User: A tryptophan sits among the helices at this site on the target, the DNA protection during starvation protein from Psychrobacter. What suits a minibinder here?

Target: MSTNQIGLEKKDMTAVINKLNDLLSSYHIFYINVRGYHWNVKGEHFFSLHQQFEELYTNLQIQIDEIAERVLTLGGTPLHAYSDFAQHSSIKEDKGVFNGNDCVRGVVVGLQALIEEQRGMSAVAEEAEDQGTADLVDGYVQEQEKLVWMYNAFLG

Starting binder: SSSSSLSKEERIREAAAMAKEFMRAARSGEADEEDMEEFDEFWKDFKKDFSPEEKQQFFLDYAALS

Predicted complex (target, then binder):
């Protein structure tokens, strides 16, 4: 017998938990990249970008907590060390970015990486009959697709 | 012949206000699937209709809204 007491197959939960921890890691690296953009951005559109980057990482912080709590709900342990985040993230640290357009391009690339990772996550969760996880990440994808369009509008 | 009563600048500002409200509603869970699809079609069409400079002005107008 390979199911837990609530009917979820343990082998499928391991895969879902591992994918959520990968995603949690990507969110943390993206979060600090966006905080860096918020702190360091210079130039003509500083105030607009400064404000939008803050709105972005503030929402990412909420989503990070929701992802970590989902890992706990599934019986896993959320990753909680910077070294683990750096190792498991699909997003790389983006250091020394000051130009507004370069910051925005970094945001777009990071959002695109999250969208791709979450589409894969949704498929894994659905195969495991974990609709709750699939619904969680599908909601993030819908929001982030719109953000990609918004930030691309800035670039023209 | 056209009978539009709004300038291009006014249309951009109005679109930014609509987008800000849509994003707020989506984040709060108040937008349903039909609302999200309607916004996606608006955004796709908007992107086709405006120059790069006009799209940038849209973002700046959006950012200026609280």
């Amino acid at each position: 017998m390979s199911t837990n007491q609530i009917g979820l197959e343990k082998k499928d939960m391991t895969a879902v938990i591992n994918k959520l921890n990968d995603l949690l890691s990507s969110y943390h690296i993206f979060y600090i990249n966006v905080r860096g953009y918020h702190w360091n951005v210079k130039g003509e559109h500083f105030f607009s970008l400064h404000q939008q980057f803050e709105e972005l990482y503030t929402n990412l912080q909420i989503q990070i907590d929701e992802i970590a709590e989902r890992v706990l709900t599934l019986g896993g342990t959320p990753l909680h060390a910077y070294s683990d985040f750096a190792q498991h993230s699909s997003i790389k640290e983006d250091k020394g970015v000051f130009n507004g357009n370069d910051c925005v391009r970094g945001v777009v690339v990071g959002l695109q990486a999250l969208i791709e990772e979450q589409r894969g996550m949704s498929a894994v969760a659905e195969e495991a009959e974990d609709q709750g996880t699939a619904d969680l990440v599908d909601g993030y994808v819908q929001e982030q697709e719109k953000l990609v369009w918004m930030y691309n509008a800035f670039l023209g | 012949s056209s009978s539009s009563s709004l300038s291009k600048e006014e249309r951009i500002r109005e679109a930014a206000a609509m987008a800000k409200e849509f994003m707020r509603a989506a984040r709060s869970g108040e937008a349903d699937e039909e609302d999200m699809e309607e916004f996606d079609e608006f955004w796709k069409d908007f992107k086709k209709d405006f120059s790069p400079e006009e799209k940038q002005q849209f973002f700046l107008d959006y950012a200026a809204l609280s």

Reply: Every structure and change in binding described here is computed, not measured. Initially, the binder's second helix meets that tryptophan, target Trp149. Its first helix forms salt bridges with target Glu55 and Glu143, and its third lies across target Met150 and Phe154. Each design makes replacements in the parent sequence, the best binder so far.

User: Does changing Lys20 to Val, Pro52 to Ile and Phe58 to Leu improve binding, or is it a liability?

Reply: It's a large predicted liability. In the parent sequence, Lys20 pairs with target Glu55, Pro52 touches target Gly156, and Phe58 rests on target Met150. The variant has no reliable placement, so blame can't be divided, and the parent sequence stays.

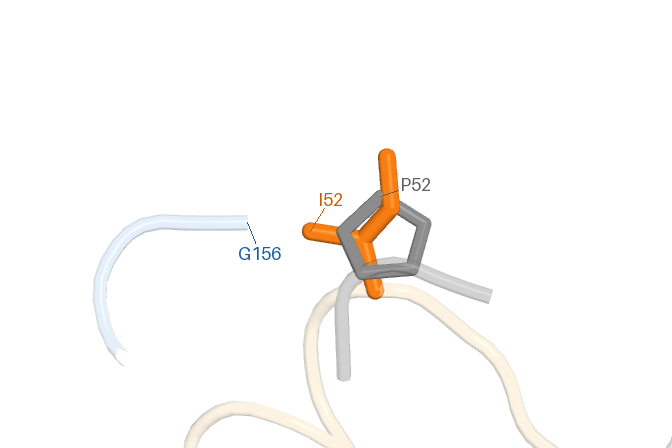
Pro52 to Ile near target Gly156, with the old side chain gray, the new one orange and target residues blue. Here and below, any dashes link polar atoms that lie close in one sampled model; the discussion ignores those that don't recur across predictions.

User: Do Ala19 to Gln, Lys20 to Ala and Leu65 to Val leave binding intact?

Reply: No, they impair predicted binding and are dropped. Ala19 and Leu65 only graze the target. Alanine cannot keep Lys20's salt bridge to target Glu55, but the modelled complex is too uncertain to establish a cause.

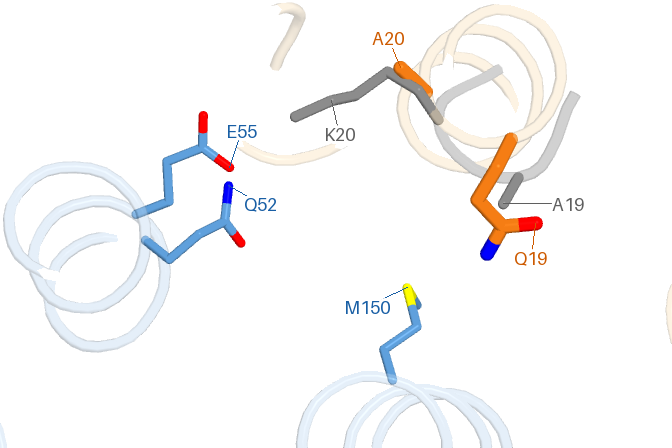
Lys20 to Ala and Ala19 to Gln, with target Gln52, Glu55 and Met150.

User: Does Phe46 to Val do anything to binding at all?

Reply: Yes, it strengthens predicted binding. Phe46, in the second helix, has no steady partner on the target, whereas valine packs against target Trp149. The smaller hydrophobic side chain may fit better beside the indole ring. Val46 joins the parent sequence.

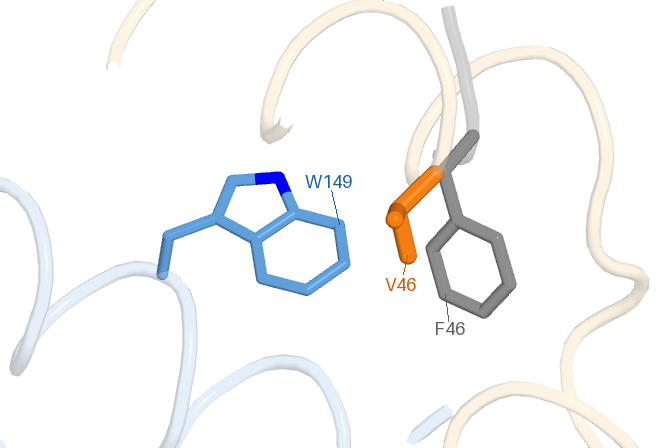
Phe46 to Val beside target Trp149.

User: Does the design with Ala26 to Leu, Gln56 to Lys and Ser66 to Gln hold on more tightly?

Reply: Seemingly yes, by prediction, and all three carry forward. Leu26 gives the first helix a new contact with target Glu143. Lys56 loses glutamine's hydrogen bond to the backbone of target Phe154, but still packs there and keeps the backbone hydrogen bond to target Ala153. Binder position 66 remains unengaged. No single replacement can take the credit.

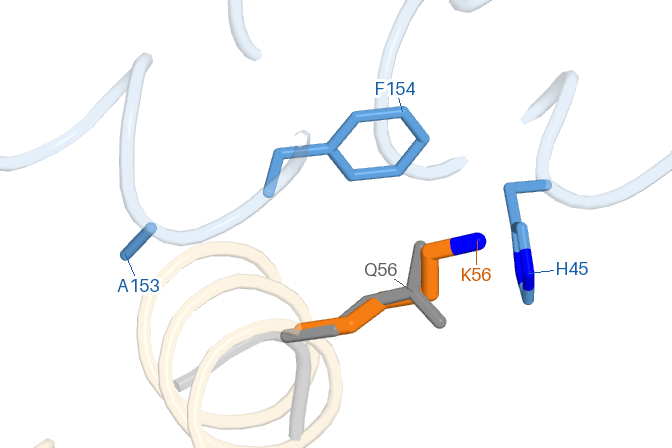
Gln56 to Lys, with target His45, Ala153 and Phe154.

User: Are Pro52 to Ser, Phe59 to Glu and Ala63 to His an improvement or a liability?

Reply: A severe predicted liability, so none is kept. Phe59, in the third helix, nestles among target Leu49, Met150, Tyr151 and Phe154, where burying a carboxylate would probably be costly. However, Pro52 and Ala63 also touch the target, and no dependable structure emerges.

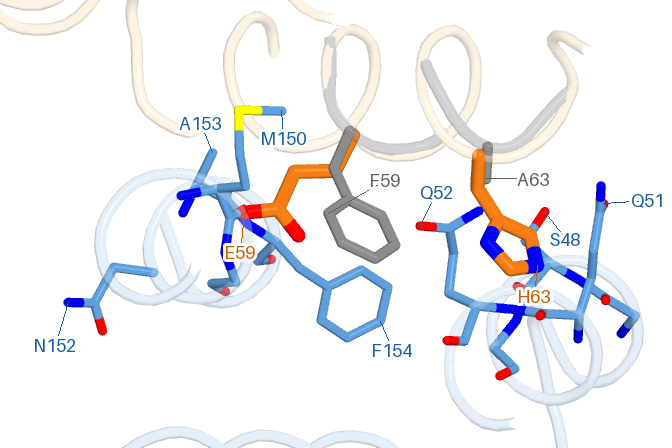
Phe59 to Glu and Ala63 to His, overlaid on the parent sequence's pose near target Ser48, Leu49, Met150 and Phe154.

User: Does binding survive Asp40 to Leu with Leu60 to Ile?

Reply: Yes, predicted binding is essentially untouched. Binder position 40 trades a salt bridge with target Lys146 for packing against target Trp149. Ile60 keeps leucine's contact with target His45 but loses target Phe154. Gains and losses may cancel, and the parent sequence stands.

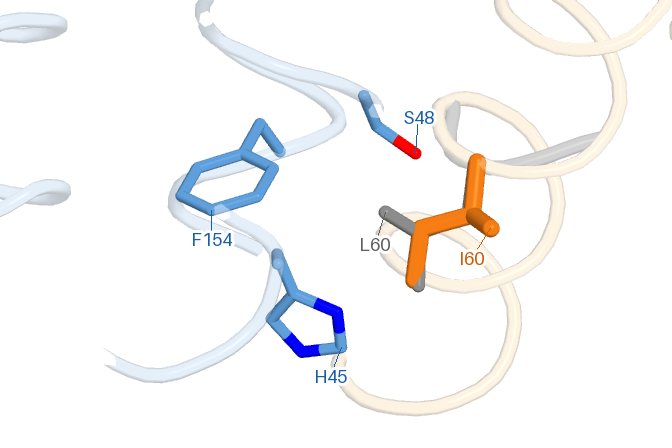
Leu60 to Ile, with target His45, Ser48 and Phe154.

User: Do Met23 to Leu, Asp40 to Leu and Tyr62 to Asp affect binding at all?

Reply: Yes, they greatly weaken modelled binding and are discarded. Met23 lies against target Lys146 and Leu147, and Tyr62 against target Gln52 and Met150. A short, charged aspartate is plausibly a poor substitute for that ring, though the variant can't be placed with confidence.

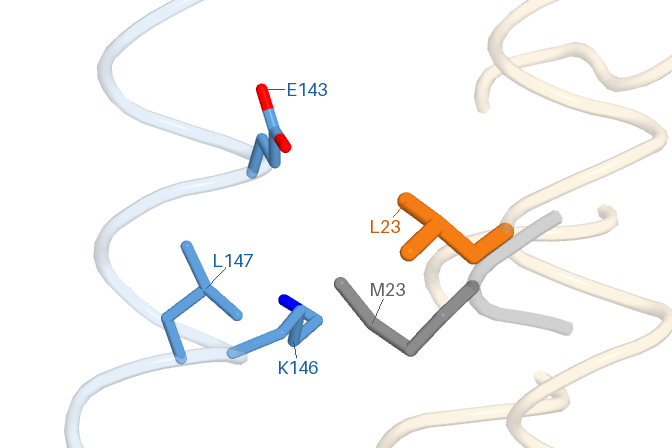
Met23 to Leu, overlaid on the parent sequence's pose near target Glu143, Lys146 and Leu147.

User: Does the design with Asp40 to Asn and Lys56 to Gln grip more tightly?

Reply: Seemingly not; its predicted grip loosens sharply, leaving no trustworthy pose. Asparagine lacks the charge that pairs with target Lys146, yet so does the leucine tolerated earlier, and Gln56 is the starting binder's own residue. The contacts don't explain this result, and neither replacement stays.

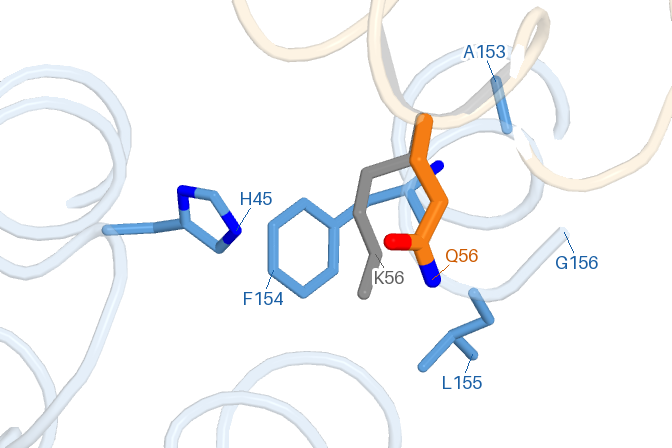
Lys56 to Gln, overlaid on the parent sequence's pose near target His45, Ala153 and Phe154.

User: Does Lys20 to Arg improve binding, or is it a liability?

Reply: Neither; it's predicted to be neutral. Both side chains form a salt bridge with target Glu55, so either positive group appears to serve. The parent sequence keeps lysine.

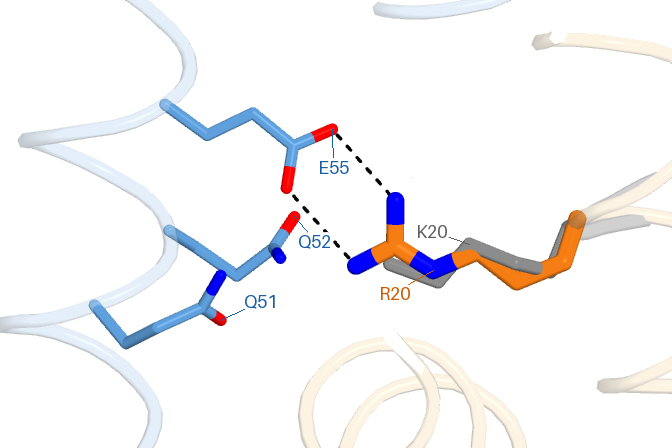
Lys20 to Arg, with target Gln51, Gln52 and Glu55.

User: Does Leu65 to Thr leave binding intact?

Reply: Yes, computed binding is about the same. This loop leucine only brushes target Gln51, and threonine makes no lasting contact. Binder Phe58 also loses touch with target Ala153, apparently at little cost. Leu65 stays.

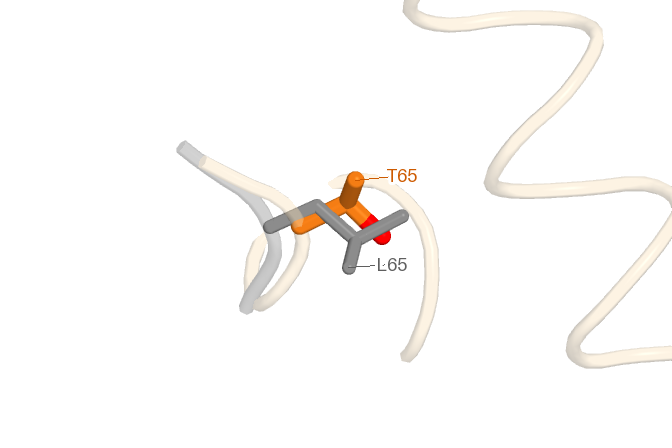
Leu65 to Thr, with no target residue close enough to draw.

User: Do Lys56 to Tyr and Leu65 to Ile do anything to binding?

Reply: Yes, they weaken predicted binding greatly and aren't kept. Tyr56 still touches target Phe154 and adds packing and a hydrogen bond with target His45, but loses the backbone hydrogen bond to target Ala153. Ile65 grazes target Gln51 as leucine does. This suggests that new side-chain contacts need not compensate for a lost backbone bond.

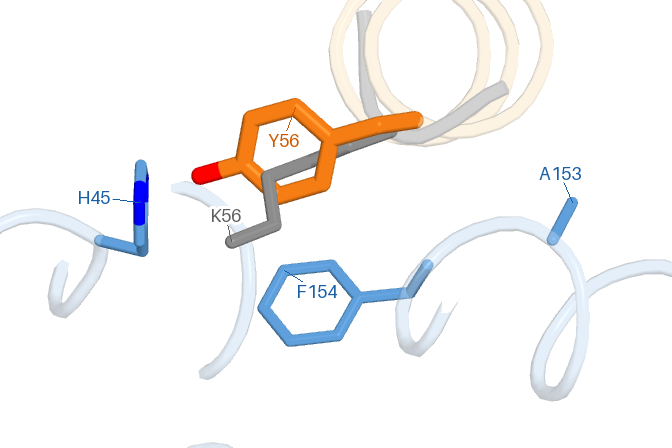
Lys56 to Tyr, with target His45, Ala153 and Phe154.

User: Does the Phe59 to Leu variant hold on to the target more tightly?

Reply: Seemingly not; its modelled grip is far looser, with no convincing pose. Phenylalanine spans target Leu49 and Gln52 on one helix and target Met150, Tyr151, Ala153 and Phe154 on another. Leucine is hydrophobic too, so the ring's size and flat shape probably matter. Phe59 stays.

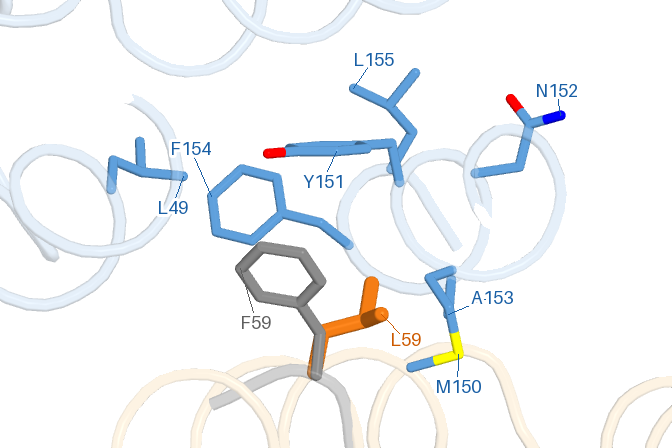
Phe59 to Leu, overlaid on the parent sequence's pose near target Leu49, Met150, Tyr151 and Phe154.

User: Is Tyr62 to Arg an improvement or a liability?

Reply: It's a predicted liability. Arginine still touches target Met150 and hydrogen-bonds to target Gln52, where tyrosine packs. Binder Met23 gains contact with target Met150, but binder Phe58 loses target Met150 and Ala153. Tyrosine, which stays, may help seat the third helix.

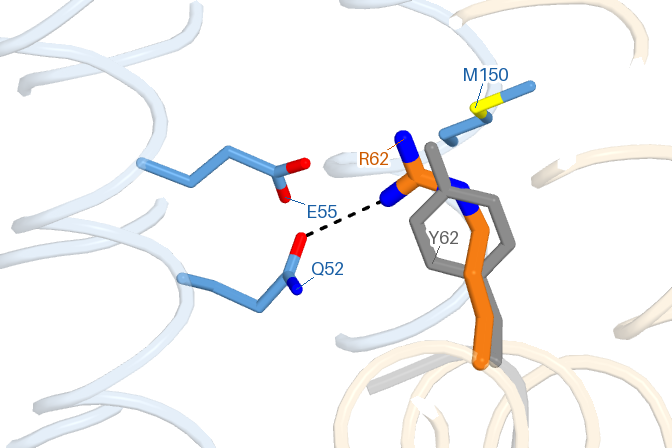
Tyr62 to Arg, with target Gln52, Glu55 and Met150.

User: Does Leu60 to Lys leave binding intact?

Reply: No, it badly impairs predicted binding. Leucine packs against target His45 and Phe154, while lysine merely skims target His45 and Ser48. Binder Lys56 also loses its backbone bond to target Ala153. A compact hydrophobic side chain seems to suit these rings, and Leu60 remains.

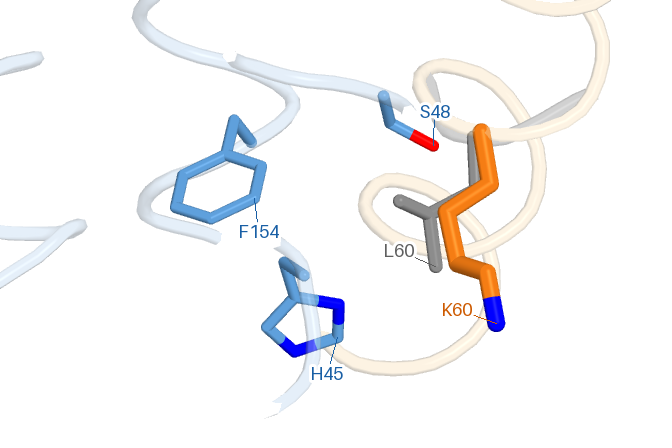
Leu60 to Lys, with target His45, Ser48 and Phe154.

User: Do Leu26 to Pro and Leu60 to Phe change binding at all?

Reply: Yes, computed binding is much weaker, so both are dropped. Proline may disrupt the first helix where Leu26 meets target Glu143, and phenylalanine may crowd target His45 and Phe154. Without a reliable structure, either explanation remains possible.

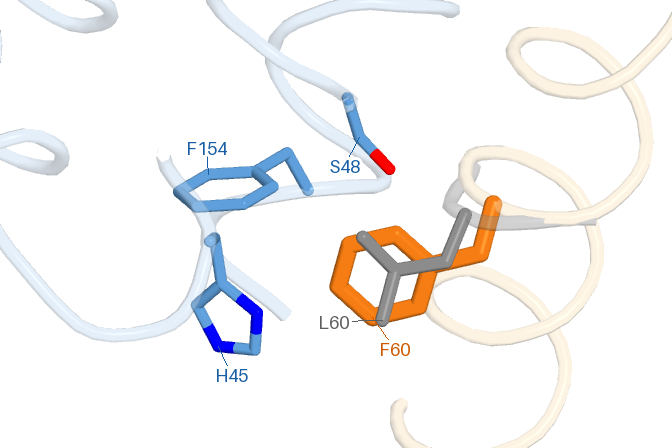
Leu60 to Phe, with target His45, Ser48 and Phe154.

User: Does the design with Arg27 to Ser, Phe39 to Arg and Ala63 to Leu hold on more tightly?

Reply: Seemingly not; its predicted hold slackens greatly, and its placement is uncertain. Serine cannot keep Arg27's salt bridge to target Glu143, Arg39 would put positive charge beside target Lys146, and Leu63 might crowd target Ser48 and Gln52. Any could contribute, and none is kept.

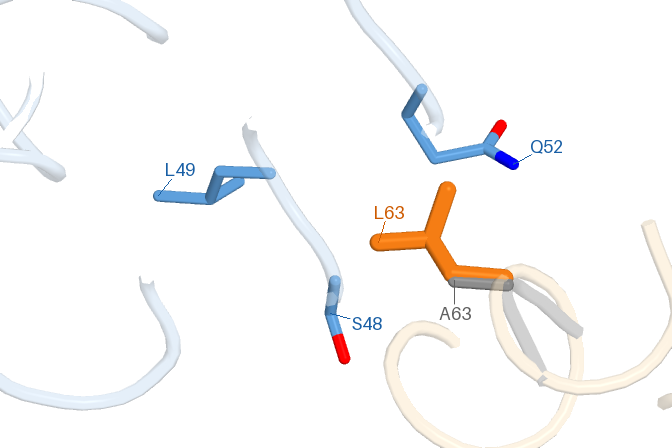
Ala63 to Leu, overlaid on the parent sequence's pose near target Ser48, Leu49 and Gln52.

User: Do Trp43 to Lys and Ala63 to Val improve binding, or are they a liability?

Reply: They improve predicted binding, and both enter the parent sequence. Lys43 keeps tryptophan's contact with target Trp149 but gives up target Met150 and Ala153. Binder Phe42, Val46 and Phe58 gain or regain packing against target Trp149, perhaps because a bulky neighbour is gone. Val63 retains alanine's contacts and adds packing against target Gln51. The gain belongs to the pair, and comes although binder Lys20 and Asp40 lose their salt bridges and binder Tyr62 leaves target Gln52.

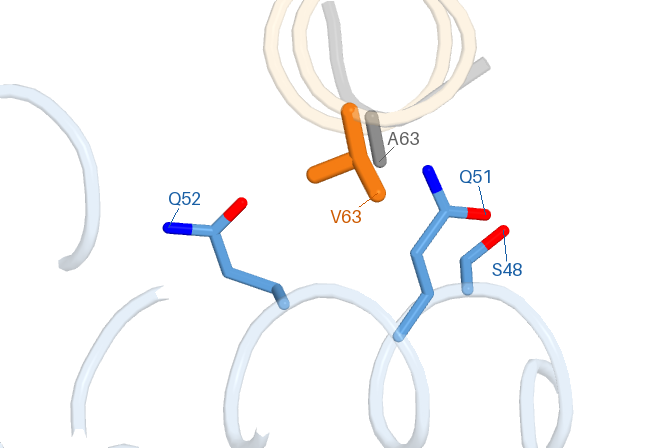
Ala63 to Val, with target Ser48, Gln51 and Gln52.

User: Do Lys20 to Arg, Phe22 to Tyr and Lys47 to Glu leave binding intact?

Reply: Yes, it's essentially unchanged in the prediction. At previously idle positions, Arg20 pairs with target Glu55 and Glu47 hydrogen-bonds to target Trp149. Binder Gln66 also engages target Gln51, while Tyr22 loses phenylalanine's packing against target Lys146. The added polar contacts bring no net benefit, so the parent sequence stands.

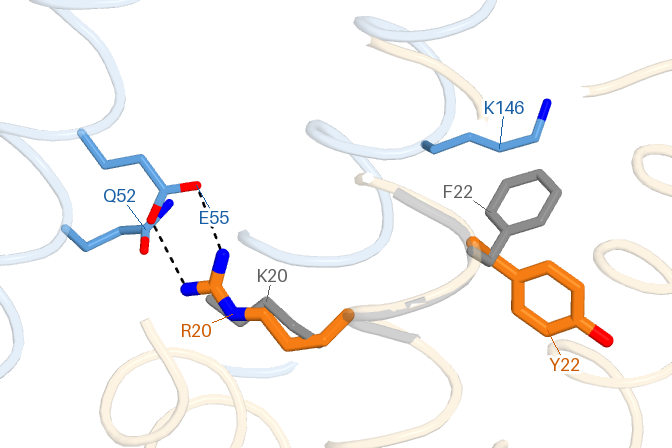
Lys20 to Arg and Phe22 to Tyr, with target Gln52, Glu55 and Lys146.

User: Which design is best overall?

Reply: The one combining Ala26 to Leu, Trp43 to Lys, Phe46 to Val, Gln56 to Lys, Ala63 to Val and Ser66 to Gln. It is predicted to bind far better than the start, with a confidently modelled interface.

Best design: SSSSSLSKEERIREAAAMAKEFMRALRSGEADEEDMEEFDEFKKDVKKDFSPEEKKQFFLDYVALQ

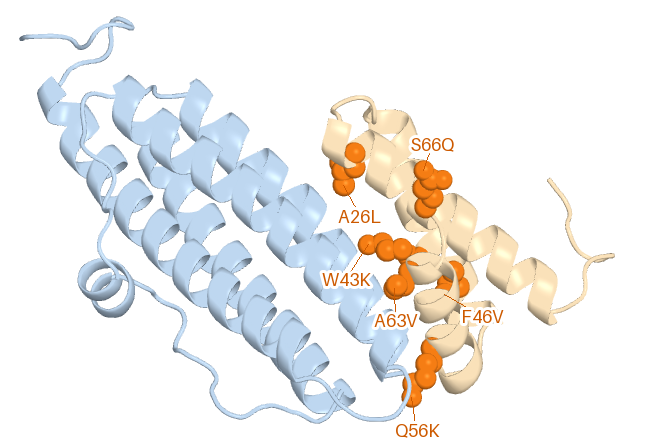
The whole complex, with the target pale blue, the binder pale orange and side chains that differ from the start as orange spheres.

User: What does this target want from a binder?

Reply: The predictions favor a closely seated third helix, with phenylalanine at binder position 59, leucine or possibly isoleucine at 60, tyrosine over arginine at 62, and a small hydrophobic residue at 63. Backbone hydrogen bonds tie binder positions 56 and 63 to target Ala153 and Gln51.

They also favor surrounding target Trp149 with binder Phe39, Phe42, Lys43, Val46 and Phe58, while binder Phe22, Met23, Leu26 and Arg27 cover target Glu143, Lys146 and Leu147. Salt bridges from binder positions 20 and 40 appear dispensable.

In the binder, the predictions argue against losing the ring at 59 or putting lysine at 60 and, less certainly, against tyrosine at 56 or proline within the first helix.